Designing a nanobody against a Lactobacillus bacteriocin immunity protein

The target is a bacteriocin immunity protein from Lactobacillus, possibly a single domain of it: MLFHKKKLSKENERFKALLDEVLADPAVGRIPALGNLLRMAAKRIAMNEPVAGVAANLTVNIRANYPQSQLPKSVKDLQAELTKYEN

The starting nanobody, numbered sequentially along its chain, is: QVQLVESGGGLVQAGGSLRLSCAASGRTFSDLTMGWFRQAPGKEREFVAAISSSDGSTYYADSVKGRFTISRDNAKNTVYLQMNSLKPEDTAVYYCAADDLFVDYNKDYYYDYWGQGTQVTVSS

Modelled complex:
């Protein structure tokens, strides 16, 4: 198995911190598929993937699968931050 | 797919020692970061110790440093937690956990695989 720990860019560090805050929310853990989506995004950020691509993927998948009424507040706050990465 | 089974828990007097084991089955054990977490009644689950798959580095919660030692035996697909100088505050269910990406060692939400837990009770 390849060693995956790498030095993160400042943008990736900031975005990972946002994702960690959301993942720590128990309300997210009670929606397993949503938690998995966010956790995989955080793992991609930790691998130094570009934030814009990860953010775009999150935006699409959250909107496609979750009405706003079902989202925890922490995820709605994240969605506001994701708009910063839209064209 | 990975399955984890903890053993070695029990009742011990304060100042005593226990060695917990976590046997892994399924896919490649040597690629997994292994961790121990614990949860006392009415408390949030907390990080105890972790051992990295990549270089064998070990990490400990401040509350257990110097008393607990995590180790792994890749030939036996087993991770161990040696617990010395046990205190009543160490009473908890201890969980073995594993993750294949080593993102953050002390955040339970990054670990994909979990055991069922083993009870450790430290009497005064």
């Amino acid at each position: 198995m390849l060693f995956h720990k790498k030095k993160l860019s400042k943008e990736n560090e900031r975005f990972k911190a946002l994702l960690d805050e959301v993942l720590a929310d128990p309300a997210v853990g009670r929606i397993p598929a949503l938690g998995n989506l966010l956790r995989m995004a955080a793992k991609r950020i930790a691998m130094n993937e570009p934030v814009a691509g990860v953010a775009a993927n999150l935006t699409v998948n959250i909107r496609a699968n979750y009405p706003q009424s079902q989202l925890p507040k922490s995820v709605k706050d994240l969605q506001a931050e994701l708009t910063k990465y839209e064209n | 797919q990975v399955q984890l089974v903890e053993s070695g828990g029990g009742l011990v007097q304060a100042g005593g020692s226990l060695r917990l084991s976590c046997a892994a089955s399924g896919r490649t054990f040597s690629d997994l970061t292994m961790g121990w977490f614990r949860q006392a009644p009415g408390k949030e689950r907390e990080f105890v110790a972790a051992i990295s798959s990549s270089d064998g580095s070990t990490y400990y919660a401040d509350s257990v440093k110097g008393r607990f030692t995590i180790s792994r035996d890749n030939a036996k697909n087993t991770v161990y937690l040696q617990m010395n100088s046990l205190k009543p505050e160490d009473t908890a269910v201890y969980y073995c956990a594993a993750d294949d990406l080593f993102v953050d060692y002390n955040k339970d939400y990054y670990y994909d695989y979990w055991g069922q837990g083993t009870q450790v009770t430290v009497s005064s």

Every structure and binding effect described here is computed, and none is measured.

1. What does p.Leu101Ile/p.Asp104Gln do in the binder's CDR3, where neither residue has known partners because the starting design cannot be reliably docked? The variant ranks lower. It reshapes one side chain and removes a charge, but remains unplaced, so contacts offer no explanation.

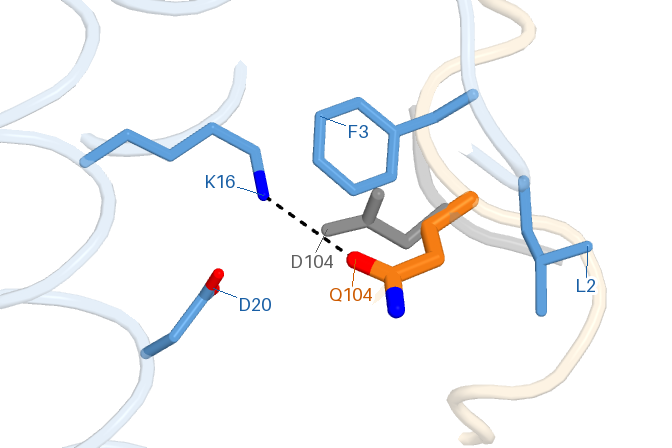
The p.Asp104Gln mutation near target Leu2, Phe3, Lys16 and Asp20, with the old side chain gray, the new one orange and target residues blue. Dashes in these pictures mark polar contacts in a single prediction; the text goes by what most predictions agree on, which may be fewer bonds.

2. What if p.Tyr109Phe removes a hydroxyl from CDR3 of the starting design, again with no established contacts? This is computed to be unfavorable. No dependable pose emerges to show what the hydroxyl does.

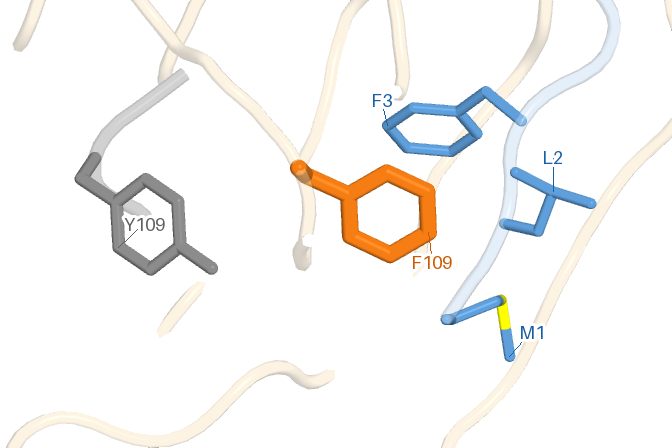
The p.Tyr109Phe mutation near target Met1, Leu2 and Phe3, with the old binder overlaid on the new pose.

3. How does p.Tyr109Lys/p.Tyr110Gly fare, replacing two neighboring CDR3 rings whose partners are unknown? Predicted binding is reduced, and the pose stays uncertain. Lost aromatic surface, added charge and a looser backbone could each contribute.

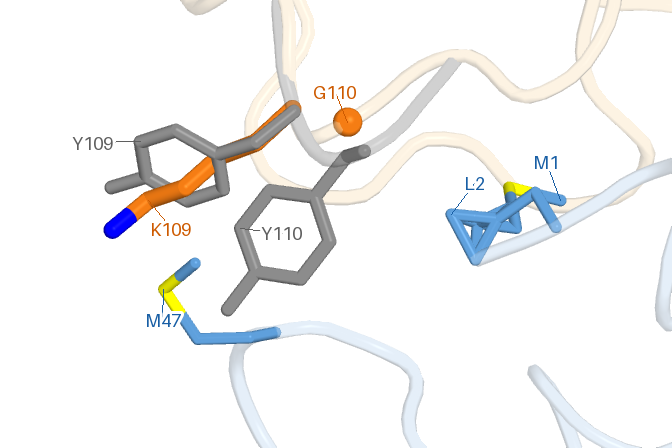
The p.Tyr109Lys/p.Tyr110Gly mutations near target Met1, Leu2 and Met47, with the old binder overlaid on the new pose.

4. What comes of p.Ser54Ile/p.Tyr110Phe, which makes unplaced residues in CDR2 and CDR3 more hydrophobic? The pair ranks below the starting design. With the docking still unresolved, neither mutation can be singled out.

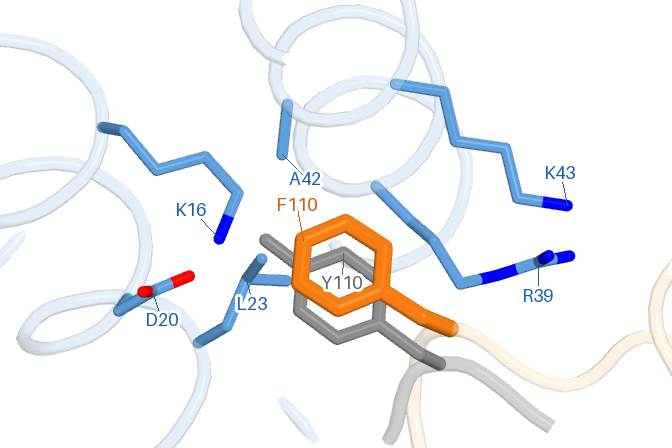
The p.Tyr110Phe mutation near target Asp20, Leu23, Arg39 and Ala42.

5. And what of p.Tyr110Phe alone, on the same undocked starting design? It is predicted to bind more weakly. There are still no trustworthy contacts, but only the hydroxyl is removed, which suggests that this group matters.

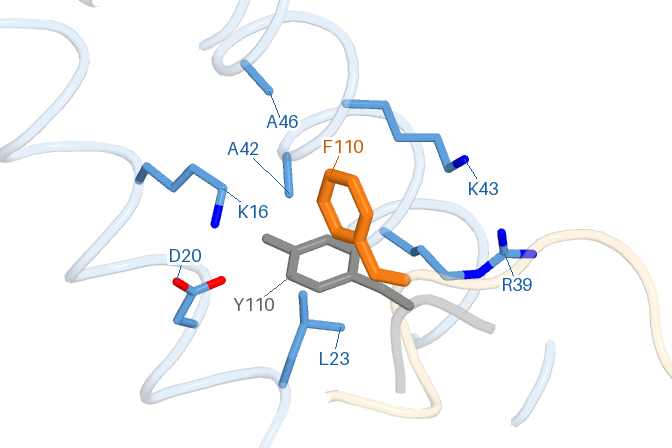
The p.Tyr110Phe mutation near target Asp20, Leu23, Ala42 and Lys43.

6. What follows from p.Thr33Ala/p.Asp112Gln, which shrinks a CDR1 residue and neutralizes one in CDR3, neither with known partners? The modelled interface improves, and this becomes the current lead. A credible pose appears, in which binder Ala33 has no lasting contact and Gln112 just grazes target Arg39. Such sparse contacts explain little, and either mutation could be responsible.

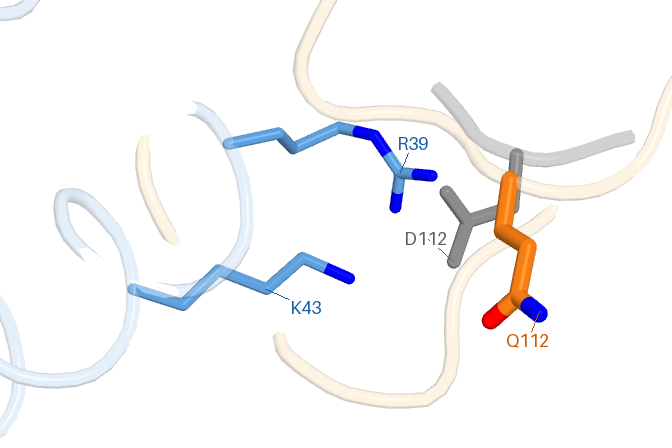
The p.Asp112Gln mutation near target Arg39 and Lys43.

7. In the current lead, binder Tyr110 hydrogen-bonds to target Asp20 and rests against it, Ala42 and Lys43, all in helices, so what does p.Tyr110Glu do? Predicted binding is sharply reduced, and the pose becomes unreliable. Glutamate probably fails on two counts, giving up the ring and bringing negative charge toward Asp20.

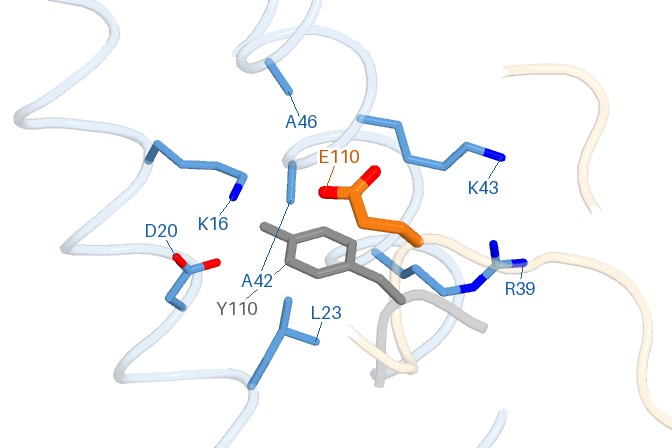
The p.Tyr110Glu mutation near target Asp20, Leu23, Ala42 and Lys43.

8. What happens when p.Leu101Gly removes a CDR3 side chain that lies against target Lys43 and Met47? Predicted binding is essentially unchanged, and the current lead stays. Gly101 only brushes Lys43, while binder Val103 loses its packing on Ala46 and Tyr110 on Lys43. In exchange, binder Ala33 and Ala50 reach target Phe3, and Tyr105 forms a backbone hydrogen bond with Met1. Gains and losses appear to cancel.

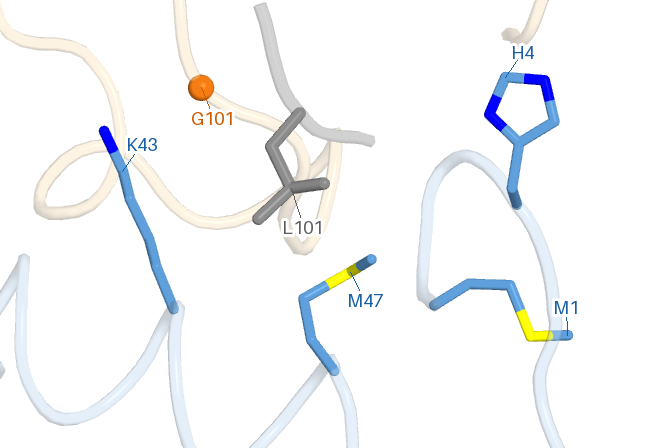
The p.Leu101Gly mutation near target Met1, His4, Lys43 and Met47.

9. What is the effect of p.Phe102Tyr/p.Tyr110Phe, adding a hydroxyl to a CDR3 ring that skims target His4 and taking one from the ring bonded to Asp20? The variant ranks far lower and has no reliable pose. Losing the Asp20 hydrogen bond would fit round 5, though Tyr102 may also contribute.

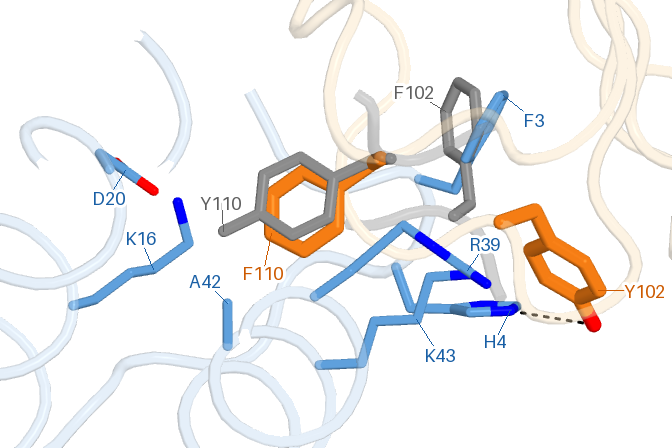
The p.Phe102Tyr/p.Tyr110Phe mutations near target Phe3, His4, Asp20 and Ala42.

10. Binder Asp99 and Asp100, in CDR3, both form salt bridges with target Lys43, so how does p.Asp99Ser/p.Asp100Asn fare? It is computed to be strongly unfavorable, leaving the docking uncertain. Neutral polar groups apparently cannot replace this charge pairing, although the two aspartates' shares remain unknown.

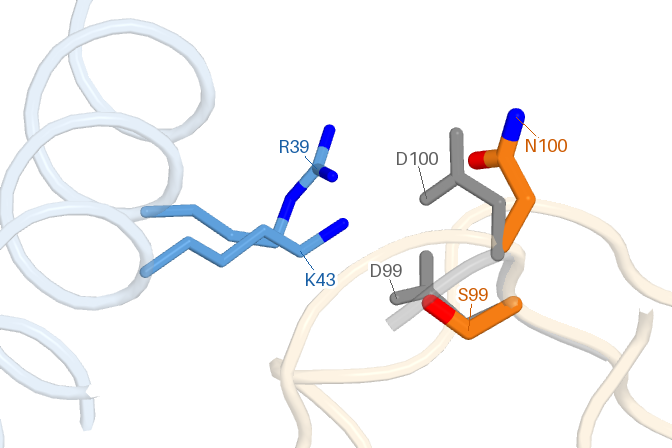
The p.Asp99Ser/p.Asp100Asn mutations near target Arg39 and Lys43, with the variant overlaid on the earlier design's pose.

11. What about p.Tyr109Phe/p.Tyr110Met? Both binder tyrosines hydrogen-bond to target Asp20, and Tyr109 also covers Leu23 and Ala24 and has a backbone hydrogen bond to Arg39. The variant is predicted to bind more weakly, with no settled pose. Both replacements offer hydrophobic bulk, but neither can donate a side-chain hydrogen bond to Asp20, a likely cause.

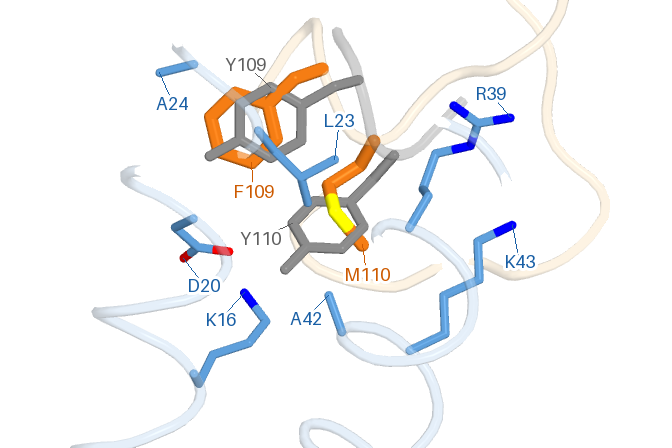
The p.Tyr109Phe/p.Tyr110Met mutations near target Asp20, Leu23, Ala24 and Arg39.

12. What does p.Leu101Phe do, putting a ring where the binder's leucine meets target Lys43 and Met47? The modelled interface deteriorates, and the pose is no longer dependable. Since glycine is tolerated here, added bulk may be the difficulty in this particular design, but no contacts confirm it.

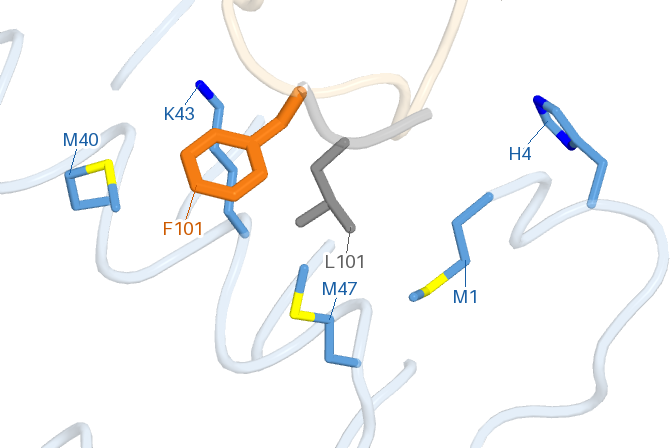
The p.Leu101Phe mutation near target His4, Lys43 and Met47.

13. What results from p.Ala33Asp/p.Ser52Arg, which charges CDR1 and CDR2 positions that have no persistent target contact? The pair ranks higher and becomes the current lead. Binder Arg52 now lies against Phe3 and His4 in the target's N-terminal loop, while Asp33 still has no steady partner. Arginine's longer reach may help, but the gain belongs to the pair.

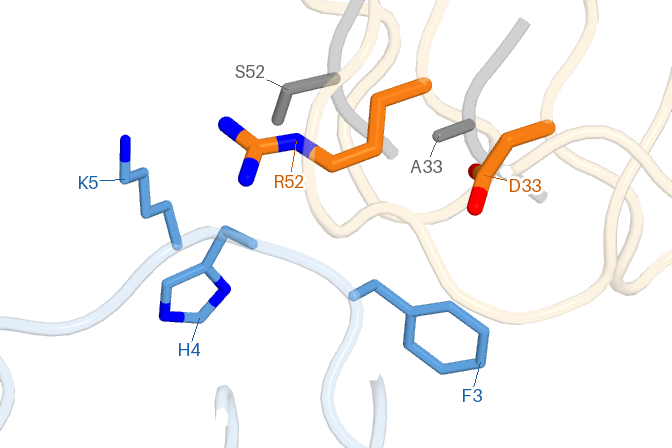
The p.Ala33Asp/p.Ser52Arg mutations near target Phe3, His4 and Lys5.

14. How does this lead respond to p.Asp100Ser/p.Tyr110Glu, where the aspartate pairs with target Lys43 and the tyrosine bonds to Asp20 and touches Leu23 and Ala42? Predicted binding is greatly reduced, and no convincing pose remains. Glu110 alone is very costly in round 7, so the serine's part cannot be judged.

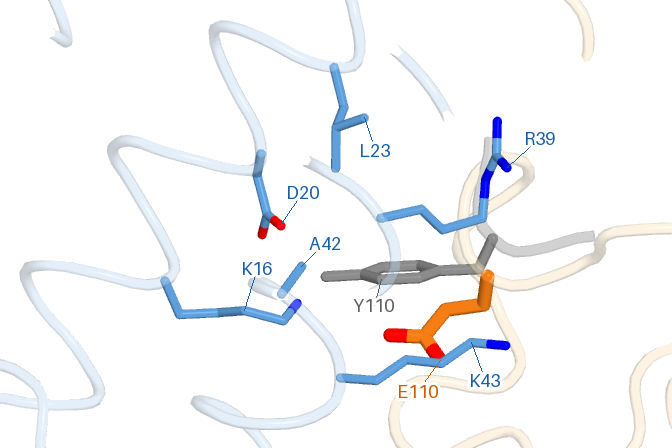
The p.Tyr110Glu mutation near target Asp20, Leu23, Arg39 and Ala42.

15. What if p.Asp100Tyr/p.Val103Gln replaces that same partner of target Lys43, together with a CDR3 valine nestled against Lys43 and Ala46? The variant ranks much lower and cannot be placed reliably. Removing a salt bridge and putting a polar group on a nonpolar patch are both plausible causes.

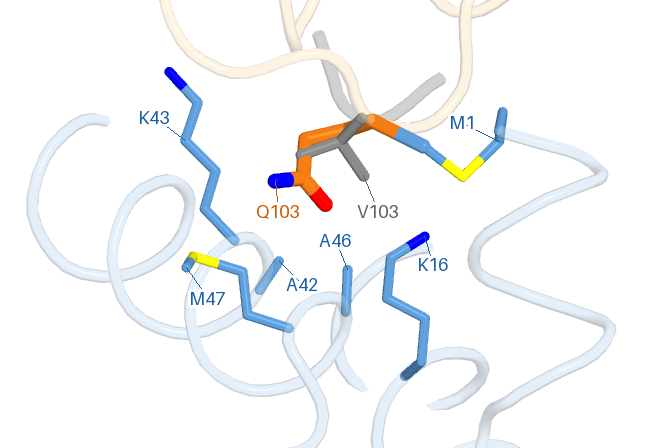
The p.Val103Gln mutation near target Lys16, Ala42, Lys43 and Ala46.

16. What does p.Arg52Ser/p.Leu101Phe do, given that the arginine touches target Phe3 and His4 and the leucine touches Lys43? It ranks about level with the current lead, which is retained. Binder Ser52 loses contact, while Phe101 meets both Phe3 and Lys43, perhaps compensating. This variant differs from that of round 12 only by Asp33, suggesting that the aspartate helps and that tolerance of Phe101 depends on context.

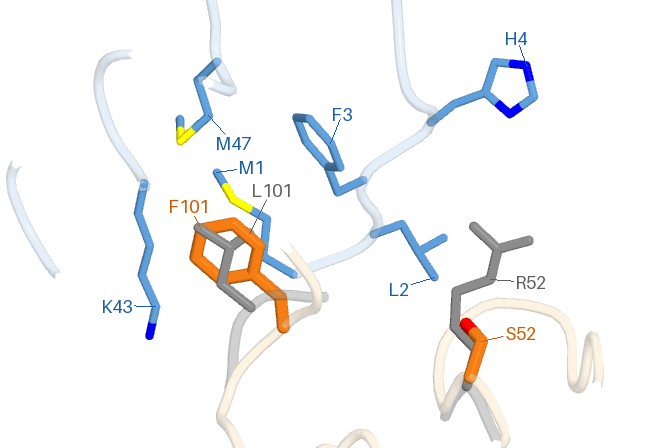
The p.Arg52Ser/p.Leu101Phe mutations near target Phe3, His4 and Lys43.

17. What happens when p.Phe102Val trims a CDR3 ring that leans on target Phe3? The variant is predicted to bind much more tightly and becomes the current lead. Val102 keeps the Phe3 contact, binder Asp33 gains one, Arg52 hydrogen-bonds to the Phe3 backbone, and Leu101 reaches His4. The smaller side chain probably lets the target's N-terminal loop settle closer to all three CDRs.

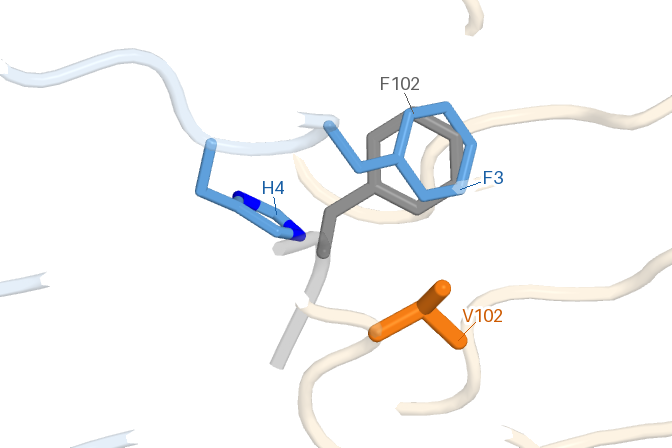
The p.Phe102Val mutation near target Phe3 and His4.

The best design overall carries p.Thr33Asp/p.Ser52Arg/p.Phe102Val/p.Asp112Gln, ranks far above the start and has a confidently predicted interface: QVQLVESGGGLVQAGGSLRLSCAASGRTFSDLDMGWFRQAPGKEREFVAAIRSSDGSTYYADSVKGRFTISRDNAKNTVYLQMNSLKPEDTAVYYCAADDLVVDYNKDYYYQYWGQGTQVTVSS

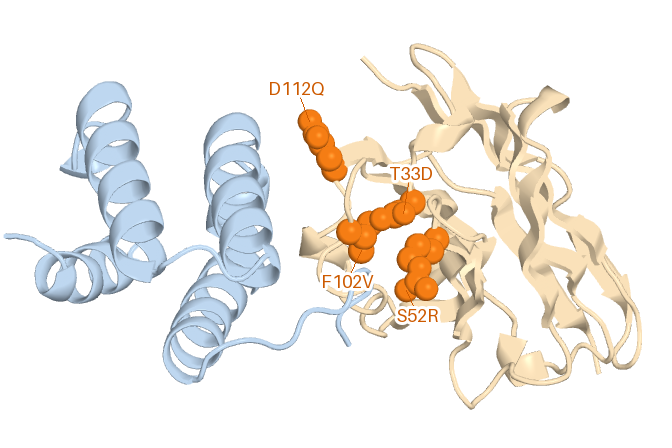
The final complex, with the target pale blue, the binder pale orange and side chains that differ from the start as orange spheres.

What, then, does this target want? On its helices, the predictions favor acidic side chains at binder positions 99 and 100, paired with target Lys43, and tyrosines at 109 and 110, whose hydroxyls bond to Asp20 while their rings cover Leu23, Ala24 and Ala42. A compact nonpolar Val103 sits against target Ala42 and Ala46, and binder Asp104 pairs with Lys16, though it lies close to the like-charged Asp20.

At the target's N-terminal loop, the predictions favor enclosing Phe3 with a small hydrophobic residue at binder position 102, supported by Asp33, Ala50, Arg52 and Tyr59. Binder Asp33 also hydrogen-bonds to target His4, and residues 103 to 106 hydrogen-bond to the loop's backbone. Position 101 is more forgiving, depending on its surroundings.

The predictions argue against removing either tyrosine hydroxyl, placing an acid at 110, neutralizing the aspartate pair or keeping a bulky ring at 102.